# An antibody Fv against the Arf-GAP domain of human ACAP2

Target sequence: ESALQRVQCIPGNASCCDCGLADPRWASINLGITLCIECSGIHRSLGVHFSKVRSLTLDTWEPELLKLMCELGNDVINRVYEANVEKMGIKKPQPGQRQEKEAYIRAKYVERKFVDKYSISL

Starting Fv, VH and VL: VH: QVQLVQSGAEVKKPGASVKVSCKASGYTFTDYDINWVRQAPGQGLEWMGWIDPRGILKDYAQKVQGRVTMTADTSTSTAYMDLRSLRSDDTAVYYCARQSESDDFYGIDVWGQGTTVTVSS VL: DIVMTQTPLSLSVTPGQPASISCKSSQSLLIPSGKNLLYWYLQKPGQPPQLLIYEASKRASGVPDRFSGSGSGTDFTLKISRVEAEDVGIYYCMQLYIAPYTFGQGTKVEIK

Co-folded model of the target and the binder:
């Protein structure tokens, strides 16, 4: 069973964590999320400390890393990183909205503007 | 010896396109991203974007978004930067530079020799 | 965008004397691992930039120990303990903290 198949089957992982584009084939291995190509490029530009991007189809995956990805996933992570998005009236970017995606991703992961205090226990 | 060798100087008219090549040798091409940086005459350095060695992930500076396409070819260990709709203020030396993202070294260490692009009527 | 400000923009130095260049960023370049994503380059006349210092304080391979970097957060310094004729050129700081990656204006170092 491929890394792509195993990781995409995790709840929430069939769509890009940040913009919702279907069939994401990239991942952030330190955040535990799946990403489309465009959001992956934005994540890589954040730097390895914020997001370590790896291909689910082109890169080698160690069993320990796959296990970690299966313990996380978009739904779990977004309960932390998007906890306050609805309360704050923030519009999540759509596929194809490059500038909006960049601003949103920075606010979400670098500035942590949408994080709930209880998330520190994750 | 790690080396990035770029294509030769170009003279272009406004509205034309230029494609600069950057051939890598002396290292495993797929281990490093390629950045493109330009330098107008007598000016500082301006980052234009980067591309991953497989040609899939990329990010462009806002100033050139829409006019630039970066590509890479693993079979020839070569990266390319195509800048379209050239203007006189695109006159610059264009550099490629490799970027490591390893835990031991994170940074841009090796630069190509530069390619002078002159845009004039 | 992160603005990188270098001072001075020009230095004229007697050979054998020290030189110091300041670089200030408009926001912190420090990541939680303790690394500062700040880099120093030297561009000698007619040449591409060459890496001198990475991660604020680490010398690149082949760089003489008379070059040292220090600082953290927003304030960084490159020091040359004894300037030699081969050190002439323009020095740039650069941040790799977040794209767009940005450079300082440059500091021209000359021998007088």
């Amino acid at each position: 069973e491929s890394a792509l198949q195993r990781v995409q089957c995790i709840p929430g992982n069939a769509s890009c964590c940040d913009c919702g584009l279907a069939d994401p084939r990239w991942a952030s291995i330190n955040l535990g999320i799946t990403l489309c190509i465009e959001c992956s490029g934005i994540h890589r530009s954040l730097g390895v400390h914020f997001s370590k991007v790896r291909s689910l189809t082109l890169d080698t995956w160690e069993p320990e890393l796959l296990k970690l990805m299966c313990e996380l996933g978009n739904d779990v992570i977004n309960r932390v990183y998007e906890a306050n998005v609805e309360k704050m009236g923030i519009k999540k970017p759509q596929p194809g909205q490059r500038q909006e995606k960049e601003a949103y991703i920075r606010a979400k992961y670098v500035e942590r503007k949408f994080v709930d205090k209880y998330s520190i226990s994750l | 010896q790690v080396q990035l060798v770029q294509s030769g100087a170009e003279v272009k008219k406004p509205g034309a396109s230029v494609k600069v090549s950057c051939k890598a040798s002396g290292y495993t091409f797929t281990d490093y991203d390629i950045n493109w940086v330009r330098q107008a005459p007598g000016q500082g350095l301006e980052w234009m974007g980067w591309i991953d060695p497989r040609g899939i992930l990329k990010d462009y500076a806002q100033k050139v978004q829409g006019r630039v396409t970066m590509t890479a070819d693993t079979s020839t260990s070569t990266a390319y930067m195509d800048l379209r709709s050239l203007r006189s203020d695109d006159t610059a030396v264009y550099y490629c530079a490799r970027q490591s993202e390893s835990d031991d070294f994170y940074g841009i260490d090796v630069w190509g020799q530069g390619t002078t692009v002159t845009v004039s009527s | 965008d992160i603005v990188m400000t270098q001072t001075p923009l020009s230095l004229s130095v007697t050979p054998g004397q020290p030189a110091s260049i300041s670089c200030k960023s408009s926001q912190s370049l420090l990541i939680p691992s303790g690394k500062n994503l700040l880099y120093w380059y030297l561009q000698k006349p007619g040449q591409p930039p060459q890496l001198l210092i990475y991660e604020a304080s680490k010398r690149a391979s082949g760089v003489p120990d008379r070059f040292s970097g220090s600082g953290s957060g927003t304030d960084f310094t490159l020091k040359i303990s004894r300037v030699e004729a081969e050190d002439v050129g323009i020095y740039y700081c650069m941040q790799l903290y977040i794209a767009p990656y940005t450079f300082g204006q440059g500091t021209k170092v000359e021998i007088k």

The target is the Arf-GAP domain of human Arf-GAP with coiled-coil, ANK repeat and PH domain-containing protein 2 (ACAP2). All structures and binding outcomes here are computed predictions, untested by experiment. Numbering is sequential along each chain, and binder residues carry the prefix VH or VL.

In the starting model, CDR-H2 lies across target Trp26 and the helix bearing Ile37 to Ser45, and reaches target Leu58, Asp59 and Arg98. VH Asp33 pairs with target Arg44. CDR-H3, CDR-L1 and CDR-L3 meet the target loop of Val48, His49 and Phe50, with CDR-L3 also touching target Ser45, Leu46 and Arg106. Each mutant is built on and compared with the incumbent, the best design so far, and its mutations carry forward only if it takes that place.

## The central helix and adjoining loop

Swap in VL Y97I/A99Y and the Fv is predicted to bind far more weakly. VL Tyr97 rests on target Phe50, while VL Ala99 hydrogen-bonds through its backbone to target Ser45 and Arg106. The mutant has no reliable pose. Lost aromatic packing or crowding at a close backbone contact could be responsible.

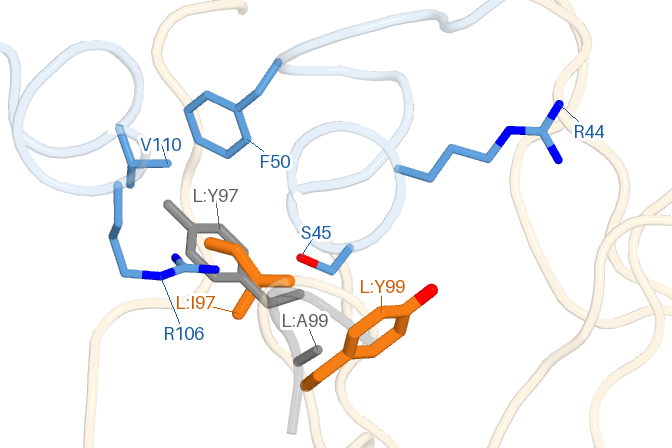
VL Y97I/A99Y near target Ser45, Phe50 and Arg106, with old side chains gray, new ones orange and target residues blue. Throughout, dashed lines are the polar contacts of just the one model drawn; the text counts only contacts that most of the models share.

With VH W50S/I56L, the modelled binder holds the target far less firmly. VH Trp50 covers target Gly41 and Arg44 and hydrogen-bonds to Ser45, and VH Ile56 meets target Trp26 and Ile37. The mutant cannot be placed confidently. Serine probably leaves a gap over the helix, though neither mutation is isolated.

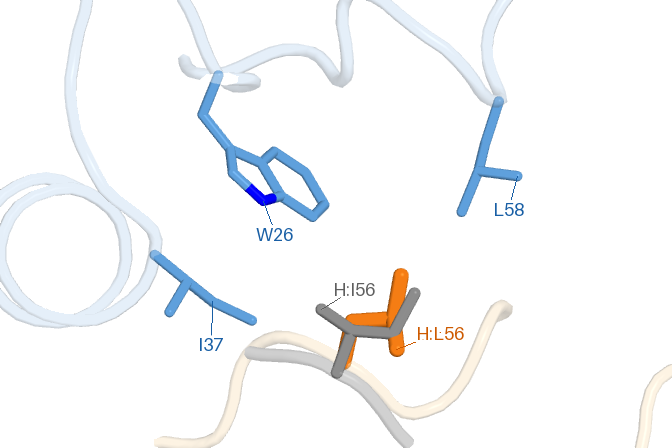
VH I56L beside target Trp26, Ile37 and Leu58.

The computed verdict on VH Y106V/VL I31L is greatly reduced binding. VH Tyr106 and VL Ile31 lie against target Val48 and His49, respectively. No dependable complex emerges once both change, suggesting that this loop needs a matching shape as well as hydrophobicity.

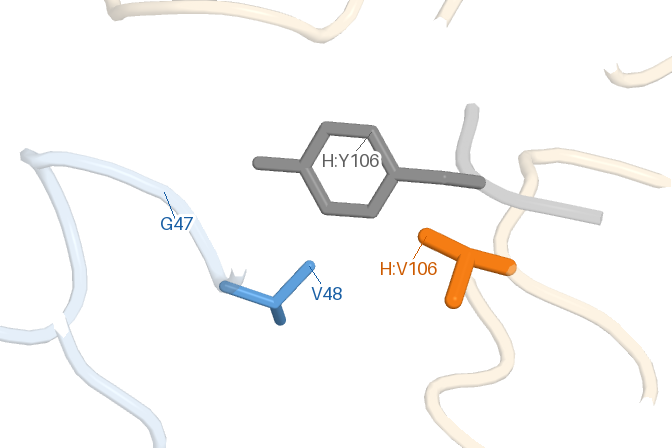
VH Y106V beside target Gly47 and Val48.

The predicted affinity of VL Y101D comes out about even with the incumbent. VL Tyr101 only grazes target Arg44 and Ser45, and aspartate makes no lasting contact. Any small loss may be offset as VH Trp50 settles onto target Ser45 and the VH Lys58 backbone bonds to target Arg98.

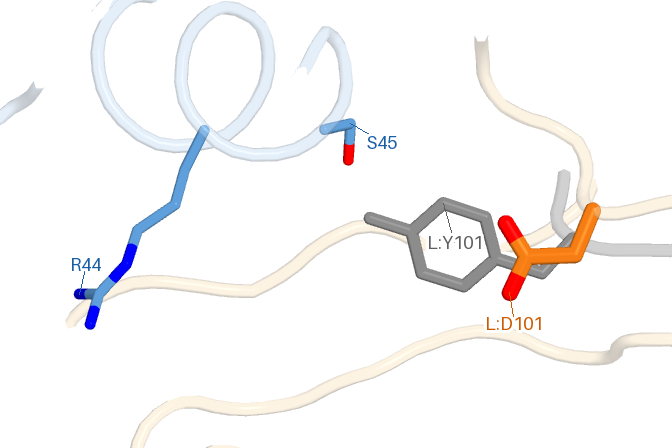
VL Y101D near target Arg44 and Ser45.

Swap in VH D33N and the Fv is expected to bind much like the incumbent. The salt bridge to target Arg44 becomes a hydrogen bond, so a neutral polar partner appears sufficient.

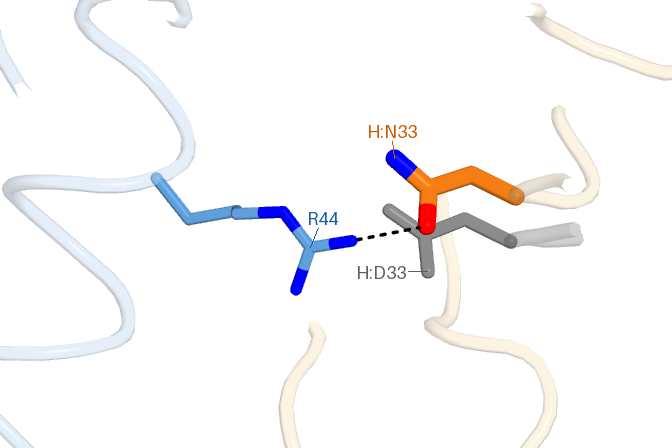
VH D33N facing target Arg44.

## CDR-H2 and the surface around target Trp26

With VH L57W/Y106L, the modelled binder holds the target less firmly. VH Leu57 fits against target Trp26, Ile37 and Ser40, and VH Tyr106 against target Val48. The mutant's pose is uncertain. Tryptophan may be too bulky, or leucine a poor substitute for the tyrosine ring.

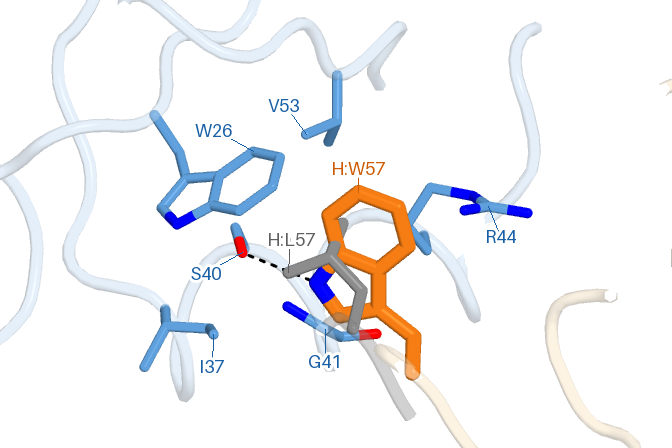
VH L57W among target Trp26, Ile37, Ser40 and Arg44.

The computed verdict on VH R54D/I56V is sharply reduced binding. VH Arg54 touches target Leu58 and forms a salt bridge with target Asp59. No reliable pose remains. Aspartate would set like charges together, while valine offers target Trp26 and Ile37 less surface.

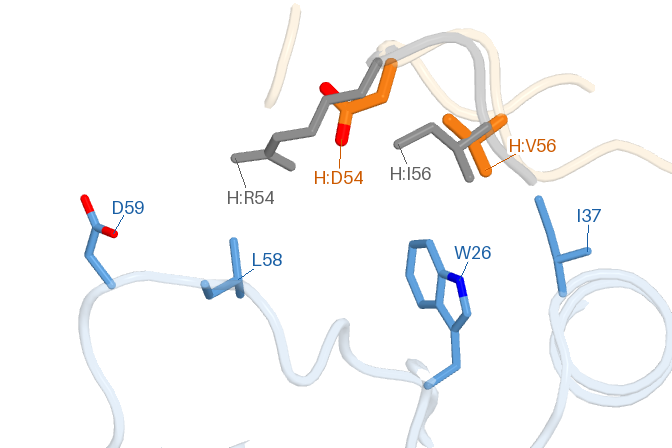
VH R54D/I56V near target Trp26, Ile37, Leu58 and Asp59.

The predicted affinity of VH R54H comes out far ahead, making this mutant the incumbent. Histidine keeps the contact with target Leu58 and trades the salt bridge for packing and a hydrogen bond at target Asp59. A compact polar ring plausibly fits better than a long, flexible side chain. Elsewhere, VH Tyr106, VL Ile31 and VL Lys35 gain packing against target Gly47, Phe50 and His49, respectively, while VL Ile98 leaves target Leu46 and VL Ala99 loses its bond to target Arg106.

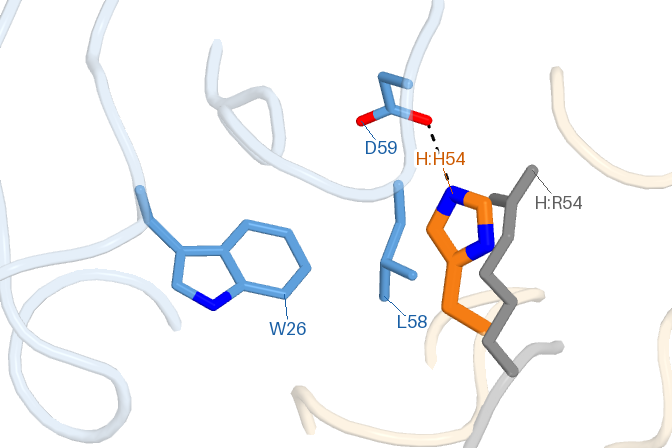
VH R54H beside target Trp26, Leu58 and Asp59.

## The target His49 loop and the Leu58–Asp59 edge

Swap in VH S100D/VL S33Q and predicted binding ends up slightly weaker. VL Gln33 hydrogen-bonds to the backbone of target His49, a residue serine only brushed, while VH position 100 has no steady contact either way. VH Glu101 gains a salt bridge to target Arg54, and VL Ala99 regains its bond to target Arg106. Losses may outweigh these gains: VH Tyr106, VL Ile98 and VL Tyr101 give up contacts with target Gly47, Arg106 and Ser45, respectively.

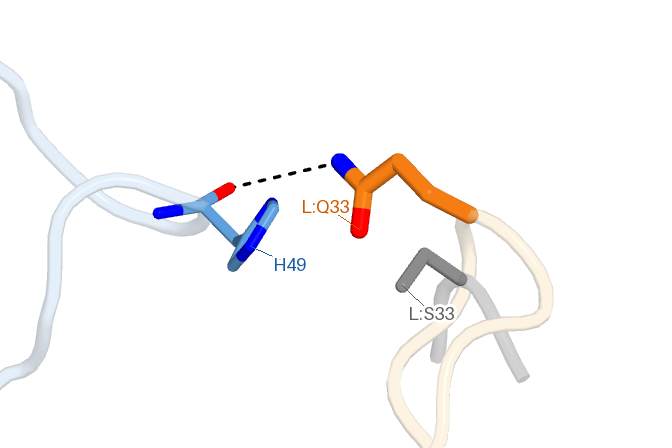
VL S33Q beside target His49.

With VH Q99L/E101S, the modelled binder holds the target about as firmly. Neither residue at VH position 99 engages the target steadily. VH Glu101 skims target Arg44 and Val48, and serine only the latter. VH Asp103 loses its salt bridge to target Lys52 and VH Tyr106 its packing against target Gly47 and His49, at little apparent net cost.

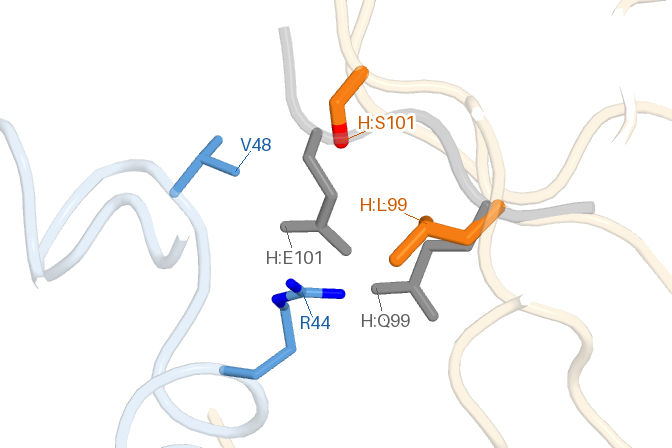
VH Q99L/E101S near target Arg44 and Val48.

The computed verdict on VH H54L/VL K35T is greatly reduced binding. VH His54 and VL Lys35 hydrogen-bond to target Asp59 and His49, respectively. Leucine's side chain cannot do so and threonine may be too short, either of which could explain why no convincing complex forms.

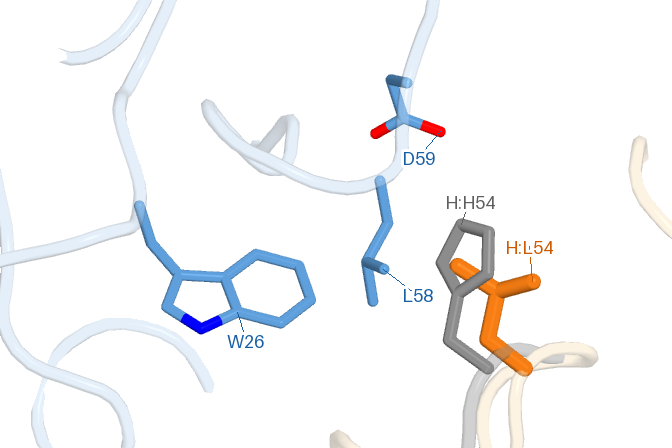
VH H54L beside target Trp26, Leu58 and Asp59.

The predicted affinity of VH E101S/VL A99Q comes out ahead, and both mutations enter the incumbent. VL Gln99 packs against target Ser45, which alanine by now scarcely reaches, while VH Ser101 stays peripheral, near target Val48. Fuller packing may help, but VH Trp50 and VL Tyr101 lose hydrogen bonds to target Ser45, and neither mutation is tested alone.

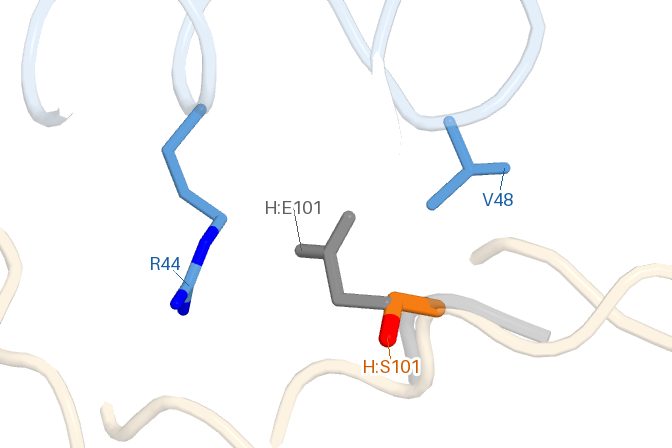
VH E101S near target Arg44 and Val48.

Swap in VH S100D/VL P32M and the Fv is predicted to bind far more weakly. VL Pro32 sits on target Phe50, whereas methionine lies against target Arg112, and VH Asp100 just grazes target Val48. VH Tyr106 leaves target Gly47, although VH Leu57 and VL Leu37 gain contact with target Arg44 and His49, respectively. A poorer fit around the loop is one possible cause.

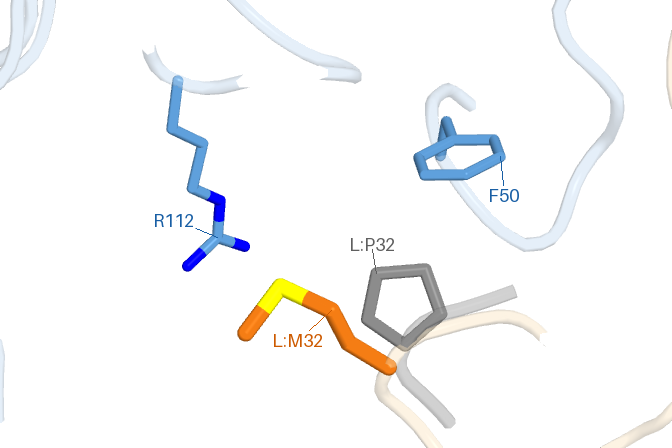
VL P32M near target Phe50 and Arg112.

## The tip of CDR-H2

With VH I56V, the modelled binder holds the target less firmly. Valine still meets target Trp26 and Ile37, but VH Leu57 shifts from target Gly41 to Arg44 and VH Tyr106 loses target Val48. Despite a hydrogen bond gained between VL Lys35 and target His49, the smaller side chain seems to seat the Fv less well.

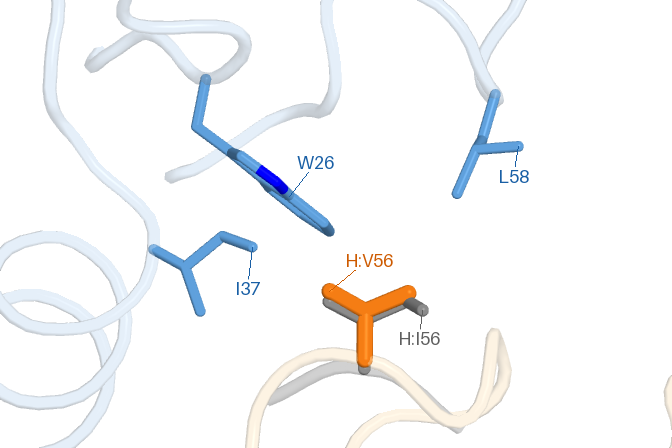
VH I56V beside target Trp26, Ile37 and Leu58.

The computed verdict on VH H54W is essentially unchanged binding, so histidine stays. Tryptophan retains the packing against target Leu58 and the hydrogen bond to target Asp59, consistent with both side chains offering an aromatic ring with an NH donor.

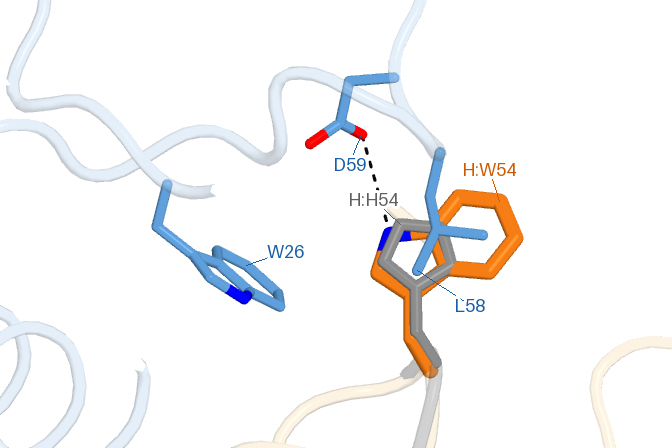
VH H54W beside target Trp26, Leu58 and Asp59.

The predicted affinity of VH H54Q/VL Q99A falls far behind the incumbent. The mutant gives up the ring at target Leu58 and Asp59, shortens the side chain at target Ser45, and lacks a trustworthy pose. Hydrogen-bonding ability alone may not suffice at VH position 54, though the VL reversion could contribute.

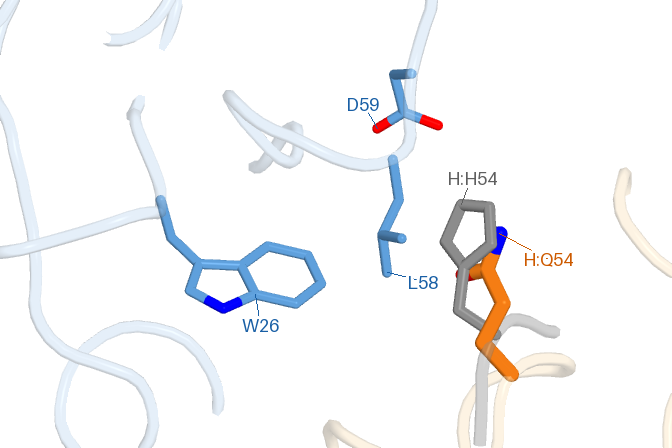
VH H54Q beside target Trp26, Leu58 and Asp59.

Swap in VH H54V and predicted binding ends up far weaker, with no dependable placement on the target. This lone mutation isolates the position. Valine has neither a flat face for target Leu58 nor a side-chain donor for target Asp59, features that histidine, tryptophan and arginine share.

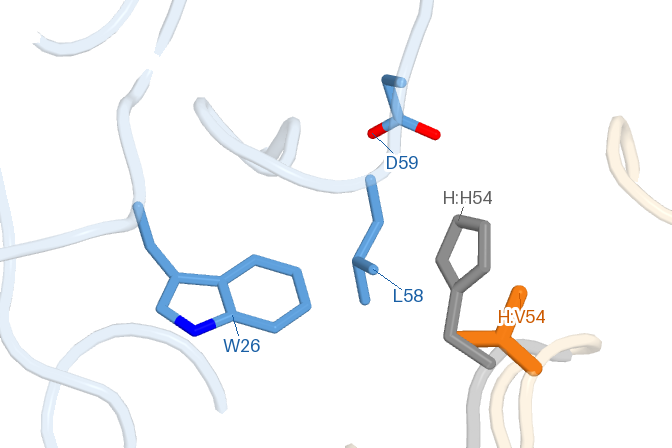
VH H54V beside target Trp26, Leu58 and Asp59.

## CDR-L1 at target His49 and Phe50

With VH S100D/VL S33Q, the modelled binder holds the target more firmly and becomes the incumbent. VL Gln33 reaches the backbone of target His49 with a hydrogen bond that serine lacks, and VH Asp100, like the serine it replaces, makes no stable contact. The same pair is slightly unfavorable before VH E101S/VL A99Q, so context matters. Perhaps VH Asp100 is better tolerated without a neighboring glutamate.

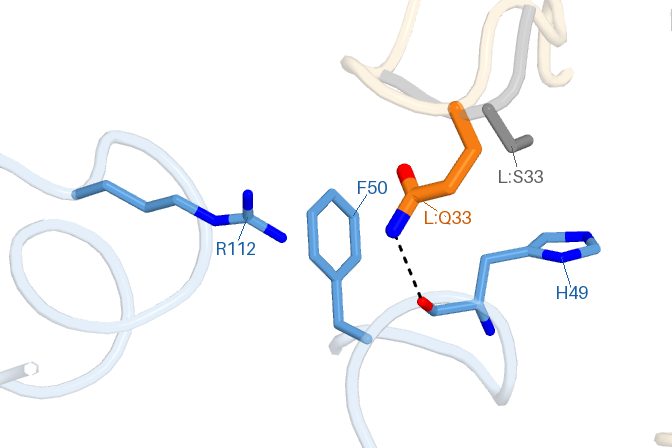
VL S33Q near target His49, Phe50 and Arg112.

The computed verdict on VL P32M is about unchanged binding, and proline stays. Methionine keeps target Phe50 and adds Glu111 and Arg112, while VH Phe105 gains target Val48 and His49. These contacts do not explain the lack of improvement. This mutant differs from the earlier VH S100D/VL P32M mutant only by VL Gln33, suggesting that the glutamine helps anchor the loop.

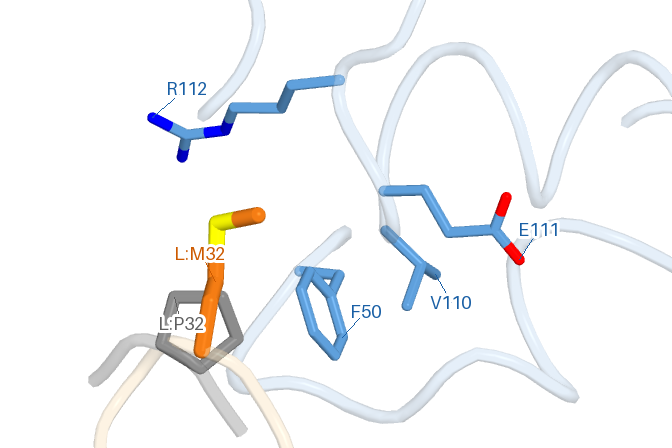
VL P32M near target Phe50, Val110, Glu111 and Arg112.

## The whole interface

The best design carries VH R54H/S100D/E101S and VL S33Q/A99Q. Its interface is confidently modelled, and it is predicted to bind far better than the starting Fv.

Final Fv: VH: QVQLVQSGAEVKKPGASVKVSCKASGYTFTDYDINWVRQAPGQGLEWMGWIDPHGILKDYAQKVQGRVTMTADTSTSTAYMDLRSLRSDDTAVYYCARQDSSDDFYGIDVWGQGTTVTVSS VL: DIVMTQTPLSLSVTPGQPASISCKSSQSLLIPQGKNLLYWYLQKPGQPPQLLIYEASKRASGVPDRFSGSGSGTDFTLKISRVEAEDVGIYYCMQLYIQPYTFGQGTKVEIK

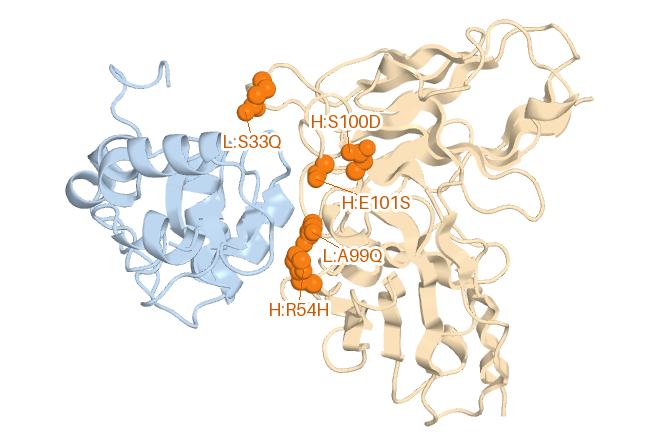
The final complex, with the target pale blue, the binder pale orange and side chains that differ from the start as orange spheres.

The predictions favor an aromatic hydrogen-bond donor, histidine or tryptophan, at VH position 54 against target Leu58 and Asp59, and isoleucine over valine at VH position 56 against target Trp26 and Ile37. Paired mutations suggest keeping VH Trp50 and VH Leu57 over the helix, VH Tyr106, VL Ile31 and VL Lys35 around the target His49 loop, and VL Tyr97 nearby. Glutamines at VL positions 33 and 99, reaching target His49 and Ser45, are favored in combination with VH Asp100 and VH Ser101.

Fit appears to matter more than salt bridges, since target Arg44 accepts a neutral partner and target Asp59 prefers histidine to arginine. The models argue against aliphatic or acidic residues at VH position 54, against trimming the aromatic side chains that cover the helix and loop, and against assuming that added contacts alone improve a design.